Editing a nanobody against a bacterial GIY-YIG nuclease family protein

The target is a bacterial GIY-YIG nuclease family protein: MAQRLKVSLKPKPALTMRRVALEHERLVYVICADKKLKYPNGYSQIAYIGTTKNGIARVAASAAFRSWDVLWSRGVHSADVRIVTCRPRQGFKSWMKLERALILAFREKFGEPPMCNVQGRAMKLQDEFDRFSFDRLSRIIDTLSETGAKSEREPITDTITGGDEEEA

The starting nanobody, numbered sequentially rather than by an antibody scheme: EVQLVESGGGLVQAGGSLRLSCAASGSGYRLQYSRWYRQAPGKQRELVASIDLGGTTNYVDSVKGRFTISRDNAENTLYLQMNSLKPEDTAVYYCWDLNFNGIIRAYWGQGTQVTVSS

The two are predicted to dock like this:
């Protein structure tokens, strides 16, 4: 039975977890490090974007294992696995288009693909931004770029006024 | 709580052998993607050998043919058989496991000293 991890997004998601469980053969997963990683145009916790049909836990862990020396050299000790989905509008392989769209949107925003997506530099944009709004992809990427293993961080402290409601 | 506890280190003469063990404990914890690392004095910690969930192994060139990594899933224990030991193998050896149980997390053992005398 495939394990699913919730994606926590502040803006209203373009995608729902419930429909992935019922309608898609494959899911897009995002490996988010426990710290922000340096990229040419900023910082992000996103380390890898991939897809799998079954066994998200096993497949994501295997991907992390193969890239762990790179992640560890950047001070990473743990990572979350998040799931991104889309409604079936085209009736087929929408998860492959979503994976590509996220990698391409990340590359556009940060100047490089996610650190562990070695093929992303050569990836050619086709119709991904016609199928998926770049603004929505960008919001998902922004959320996931700051979402990591929260158990290694202090919750809201008395030095942070206003509080972060996601922590409550 | 998850613990990785190494044993089997010690002093051995060059050409000798040692077998390191790493016993994993913790409720529901099972070794998944495991490695041995080592750190010599004044040097950075380096990979020695790895074994993935399916049992596929990899080694750094300096230990190929001399060291064998293995995992006993029934005993939840990782091993490193070290043969034909050289003085340059002297280091603290660390057990490491990358584990997914809700989150992907790397766990480290405390280390065990291996000293190879010439």
């Amino acid at each position: 039975m495939a394990q699913r991890l919730k994606v926590s997004l502040k803006p209203k998601p373009a995608l729902t977890m419930r429909r992935v469980a019922l309608e898609h053969e494959r899911l897009v997963y995002v490996i988010c490090a426990d710290k922000k990683l340096k990229y040419p145009n900023g910082y992000s916790q996103i380390a890898y974007i991939g897809t799998t049909k079954n066994g998200i836990a096993r497949v994501a862990a295997s991907a992390a294992f193969r890239s762990w020396d790179v992640l560890w050299s950047r001070g990473v000790h743990s990572a979350d696995v998040r799931i991104v989905t889309c409604r079936p509008r085209q009736g087929f392989k929408s998860w492959m288009k979503l994976e590509r769209a996220l990698i391409l949107a990340f590359r556009e925003k940060f100047g490089e693909p996610p650190m562990c997506n070695v093929q992303g530099r050569a990836m050619k944009l086709q119709d991904e931004f016609d199928r998926f709004s770049f603004d929505r992809l960008s919001r998902i990427i922004d959320t996931l770029s700051e979402t990591g293993a929260k158990s290694e961080r202090e919750p809201i402290t008395d030095t942070i006024t206003g509080g972060d409601e996601e922590e409550a | 709580e998850v613990q990785l506890v190494e044993s089997g280190g010690g002093l051995v003469q060059a050409g000798g052998s040692l077998r390191l063990s790493c016993a994993a404990s913790g409720s529901g914890y099972r070794l998944q993607y495991s490695r041995w690392y080592r750190q010599a004095p004044g040097k950075q910690r380096e990979l020695v050998a790895s074994i993935d969930l399916g049992g596929t192994t990899n080694y750094v060139d300096s230990v190929k043919g001399r060291f064998t990594i293995s995992r006993d899933n029934a005993e939840n224990t990782l091993y490193l058989q070290m043969n034909s030991l050289k003085p340059e193998d002297t280091a603290v050896y660390y057990c490491w496991d990358l584990n997914f149980n809700g989150i992907i997390r790397a766990y480290w053992g405390q280390g065990t000293q291996v000293t190879v005398s010439s």

All structures and binding outcomes here are computational estimates, and none has been measured.

S34N, in the binder's CDR1, is expected to enhance affinity over the starting design. Serine and asparagine both only graze target F65, while binder I104 gains a contact with target W68. Any benefit is probably indirect, perhaps through how the loops settle. This mutant becomes the running best.

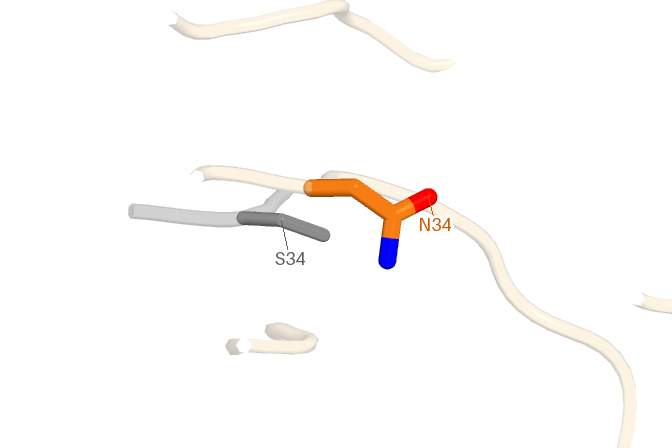
S34N, with no target residue near enough to draw; close-ups show the old side chain in gray, the new one in orange and target residues in blue. Throughout, dashed lines are the polar contacts of just the one model drawn; the text follows the consensus of the predictions, so the two can differ.

R35P, also in CDR1, gives a far poorer predicted binder. Binder R35 lies against target F65, hydrogen-bonds to its backbone and forms a salt bridge with target D69. Proline can supply neither polar interaction and may distort the backbone, which could explain why the mutant cannot be placed reliably. R35 stays.

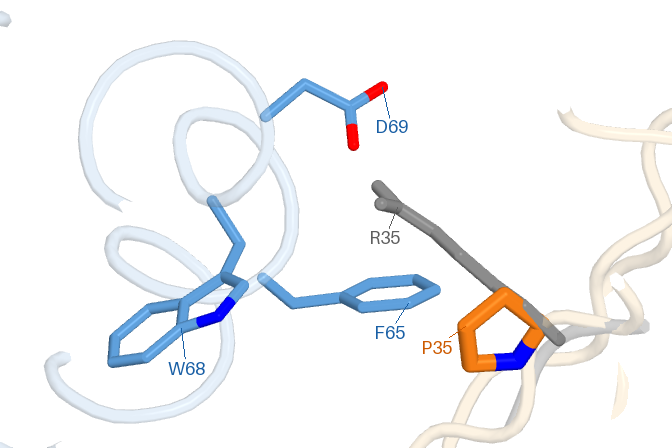
R35P laid onto the earlier pose, with target F65, W68 and D69.

Together, L53F in CDR2 and F100V in CDR3 are expected to enhance affinity. Binder F53 keeps the leucine's contact with target R58. Binder F100 reached target M17, A57, A61 and V81, whereas the smaller valine meets only A61. Meanwhile, binder Q32 gains a hydrogen bond to target R58, and binder Y33 gains packing against R58 and a hydrogen bond to target S62. Redistributing bulk may seat CDR1 better, but neither edit can be credited alone. Both are carried forward.

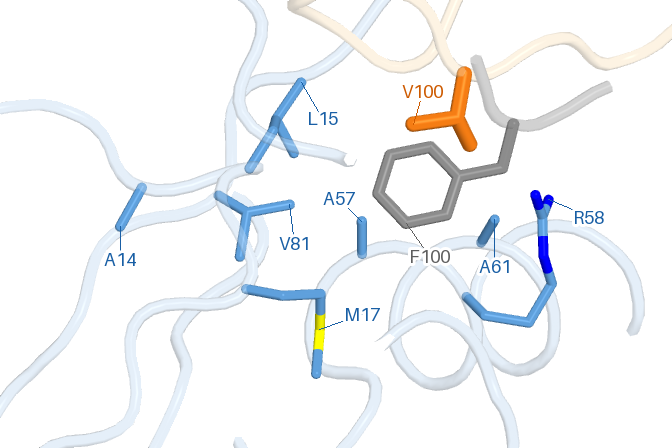
F100V, with target residues including M17, A57, A61 and V81.

With G102L in CDR3, the nanobody is expected to be a much weaker binder. The glycine skimmed target L15, the leucine finds no consistent partner, and binder Y37 loses a contact with target W72. These small changes hardly explain so large a drop, though a greasy side chain may disturb the loop. The edit is dropped.

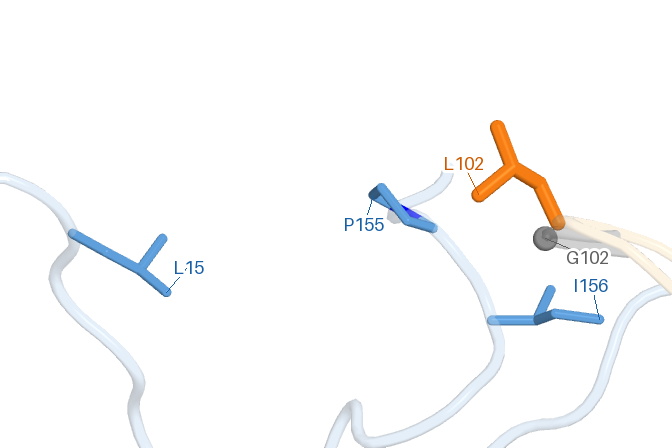
G102L, with target L15, P155 and I156.

The mutant combining R35Y in CDR1 and I104S in CDR3 is a far poorer predicted binder, with no dependable placement. Tyrosine cannot reproduce the salt bridge to target D69. Small, polar serine seems ill suited to target A60, A64, A79 and V81, the nonpolar patch that I104 covers. Either loss could be responsible, and neither edit is kept.

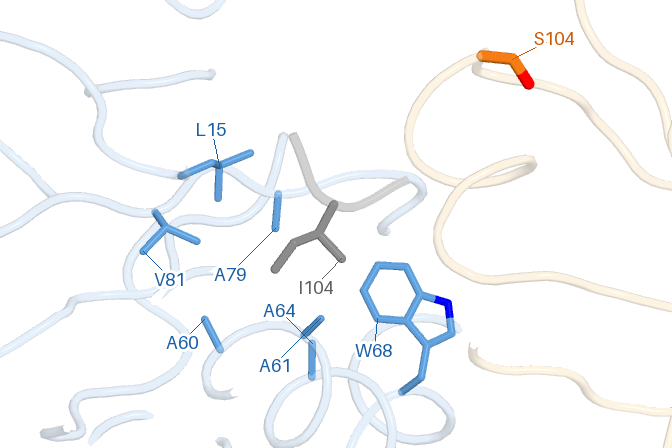
I104S laid onto the earlier pose, with target residues including A60, A64, A79 and V81.

L98W with I104L, both in CDR3, is expected to reduce affinity greatly. In the running best, L98 fits against target A64, F65 and W68, beside the patch under I104. The mutant has no trustworthy bound arrangement. Tryptophan may crowd this surface while leucine changes the neighboring fit, but their effects are not separated here. Both are discarded.

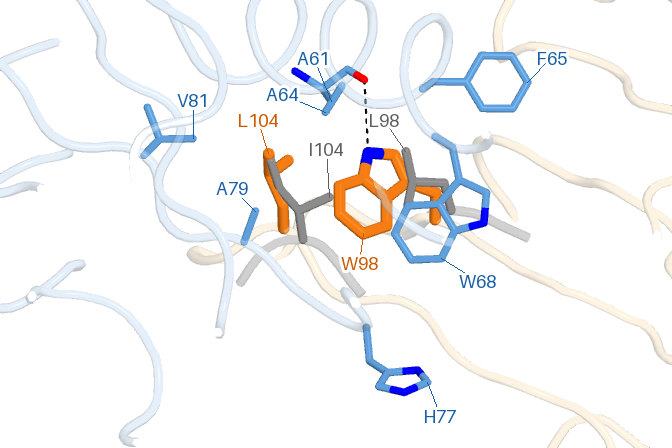
L98W and I104L, with target residues including A64, F65, W68, A79 and V81.

Y33L in CDR1 and G102R in CDR3 produce a better predicted binder. Binder Y33 contacted target R58, A61, S62 and F65, with hydrogen bonds to S62 and the R58 backbone. Leucine retains only the nonpolar contacts with A61 and F65, and binder Q32 also loses its hydrogen bond to R58. Binder R102 brushes target D80 instead of L15, while binder V100 gains target A57 and binder I104 gains target A61. Closer hydrophobic packing may outweigh the lost hydrogen bonds, although each edit's share is unknown. The pair joins the running best.

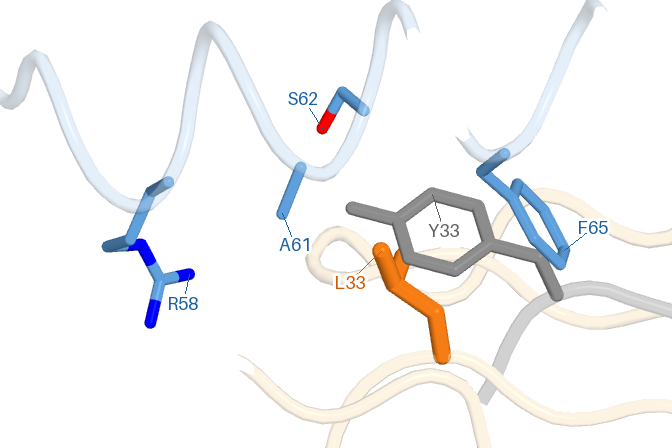
Y33L, with target R58, A61, S62 and F65.

Pairing F53Y in CDR2 with R105G in CDR3 is expected to make a much weaker binder. F53 rests against target R58 and A61, and R105 against target S78, but the mutant's position is uncertain. The added hydroxyl may be hard to accommodate, or glycine may remove packing and loosen CDR3. The running best is unchanged.

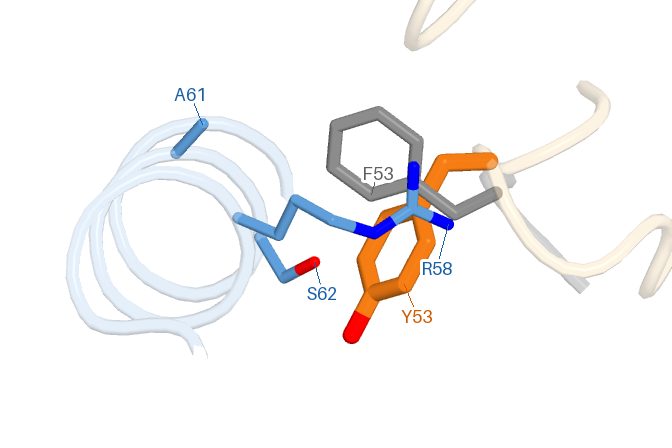
F53Y laid onto the earlier pose, with target R58, A61 and S62.

The CDR3 edits I103D and I104F are expected to reduce affinity sharply, and no reliable complex emerges. Binder I103 lies against target D80, so aspartate could bring like charges together. Phenylalanine may be too large for the space at 104, where the binder backbone also hydrogen-bonds to that of target A79. Neither explanation is isolated, and both isoleucines stay.

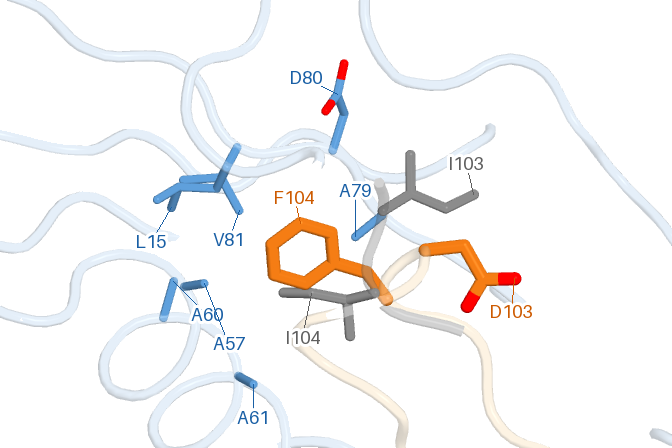
I103D and I104F laid onto the earlier pose, with target residues including A60, A61, A79, D80 and V81.

L98I in CDR3 yields a far poorer predicted binder. Isoleucine touches the same target residues as leucine, A64, F65 and W68, yet the nanobody shifts its pose. Branching closer to the backbone may spoil the fit even though size and hydrophobicity are preserved. L98 is retained.

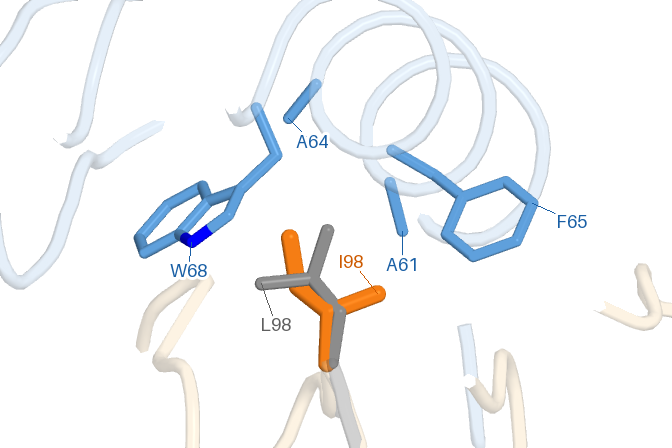
L98I, with the old binder laid onto the new pose beside target A61, A64, F65 and W68.

N101R with R102N, in CDR3, leaves predicted affinity about the same. Binder N101 had no persistent partner, and arginine there only grazes target L15. At 102, a glancing contact with target D80 becomes similarly faint contacts with L15, T16 and D80. This stretch appears peripheral to the interface, and the running best stands.

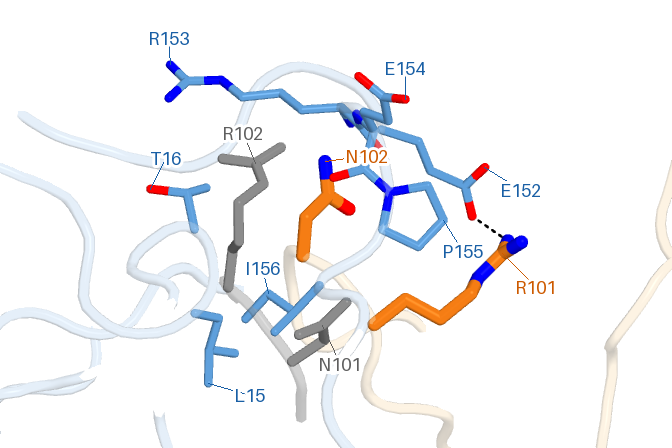
N101R and R102N, with target residues including L15 and T16.

The CDR3 mutant N101D is expected to bind about as well as the running best. Neither side chain holds a steady contact with the target, which probably explains why the added charge matters little. The edit is not adopted.

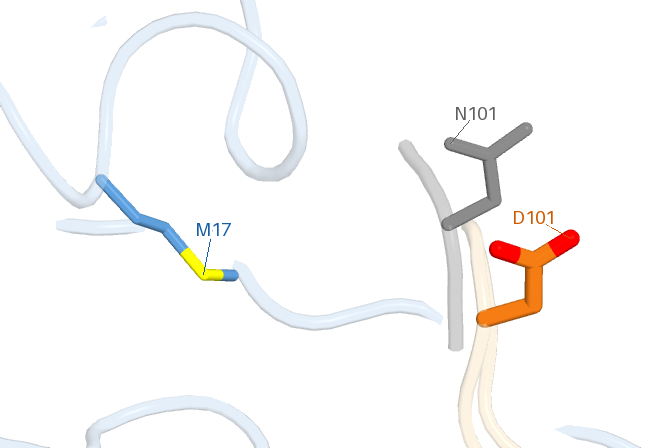
N101D, with target M17.

I104G in CDR3 is expected to reduce affinity greatly. It deletes the side chain covering target A60, A61, A64, A79 and V81, and the mutant cannot be positioned with confidence. Glycine could still make the backbone hydrogen bond to A79, so that capacity alone seems insufficient. I104 stays.

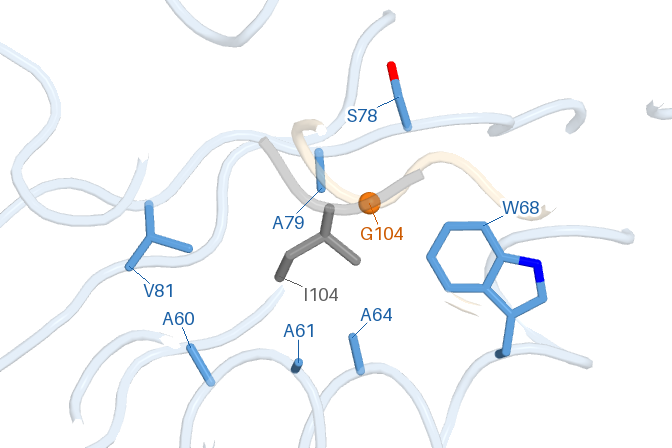
I104G laid onto the earlier pose, with target residues including A60, A61, A64, A79 and V81.

On its own, I104L gives a poorer predicted binder. Leucine keeps target A61, A79 and V81 and the backbone hydrogen bond, but loses A60 and A64, suggesting that isoleucine's shape fills the patch better. The drop is smaller than when L98W accompanied it, hinting that tryptophan added harm, though the running best has changed since. The edit is set aside.

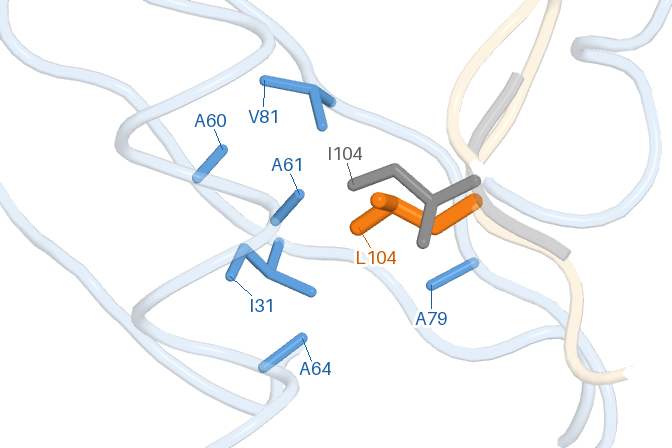
I104L, with the old binder laid onto the new pose beside target I31, A60, A61, A64, A79 and V81.

With L33W in CDR1 and R102Y in CDR3, the mutant is expected to be a much weaker binder. Tryptophan keeps target A61 and F65 and adds S62, while tyrosine trades a faint contact with target D80 for one with L15. The pose moves, separating binder V100 from target A57 and binder I104 from target A61. Either ring might displace CDR3, and neither is kept.

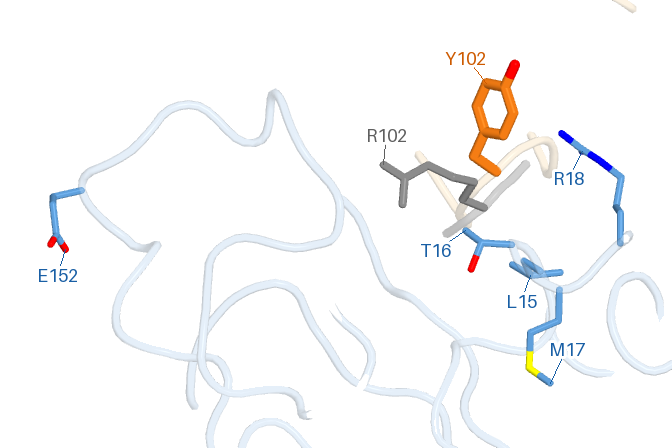
R102Y, with target L15, T16, M17, R18 and E152.

L33V in CDR1 makes a far poorer predicted binder, whose placement is unresolved. Valine is shorter and branches earlier, so it may fail to reach target A61 and F65 as leucine and tyrosine do. L33 remains.

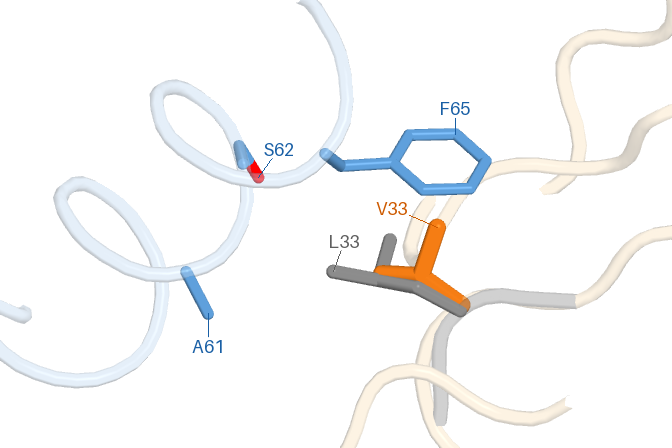
L33V laid onto the earlier pose, with target A61, S62 and F65.

N34I in CDR1 is expected to reduce affinity. Both side chains make only marginal contact with target F65, so the contacts do not explain the difference. N34 is kept.

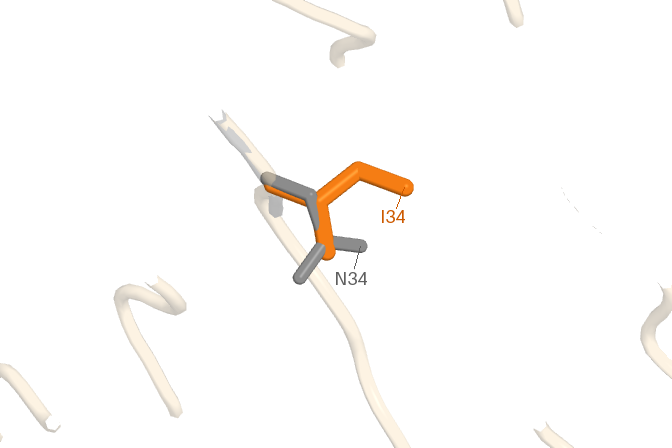
N34I, with the old binder laid onto the new pose and no target residue near enough to draw.

The overall best design carries Y33L, S34N, L53F, F100V and G102R. Its interface is confidently modelled, and it is expected to be a much stronger binder than the starting nanobody.

Its sequence is: EVQLVESGGGLVQAGGSLRLSCAASGSGYRLQLNRWYRQAPGKQRELVASIDFGGTTNYVDSVKGRFTISRDNAENTLYLQMNSLKPEDTAVYYCWDLNVNRIIRAYWGQGTQVTVSS

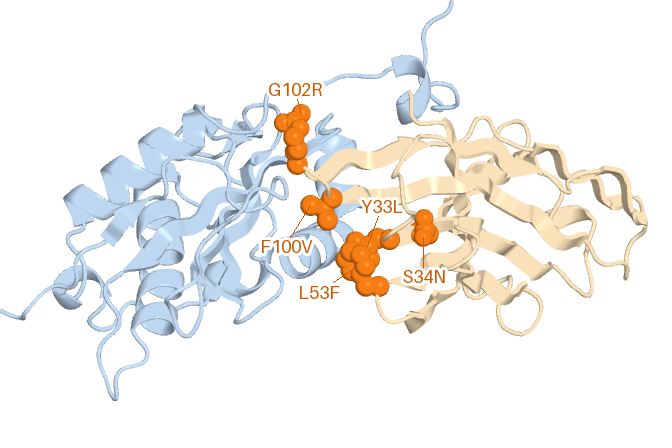
The final complex, with the target in pale blue, the binder in pale orange and the side chains that differ from the start as orange spheres.

Against this target, the predictions favor closely fitted nonpolar side chains on an alanine-rich helical face. Binder 104 does best as isoleucine, spanning target A60, A61 and A64 and the strand residues A79 and V81. Leucine is favored at binder 98, against target A64, F65 and W68. Binder L33, F53 and V100 gather around target A61, although each arrived in a paired edit.

The favored polar anchor is binder R35, which engages target D69 and the F65 backbone. Backbone hydrogen bonds also join binder I104 to target A79 and binder A106 to target H77. Other modelled contacts are untested by edits: binder Y37 with target D69, D52 with F65, W96 with F65 and W68, and R45 and W108 with W72. At the margins, asparagine is preferred at binder 34 for unclear reasons, 101 tolerates either charge, and 102 appears to accept arginine or asparagine.

The predictions argue against replacing R35, shrinking or reshaping I104, putting beta-branched residues at 33 or 98, or putting leucine at 102. Paired edits also cast doubt on tryptophan at 33 or 98, tyrosine at 53 or 102, glycine at 105, and an acid at 103 beside target D80. At the center of this interface, hydrophobicity alone does not appear to be enough, and side-chain shape has to match as well.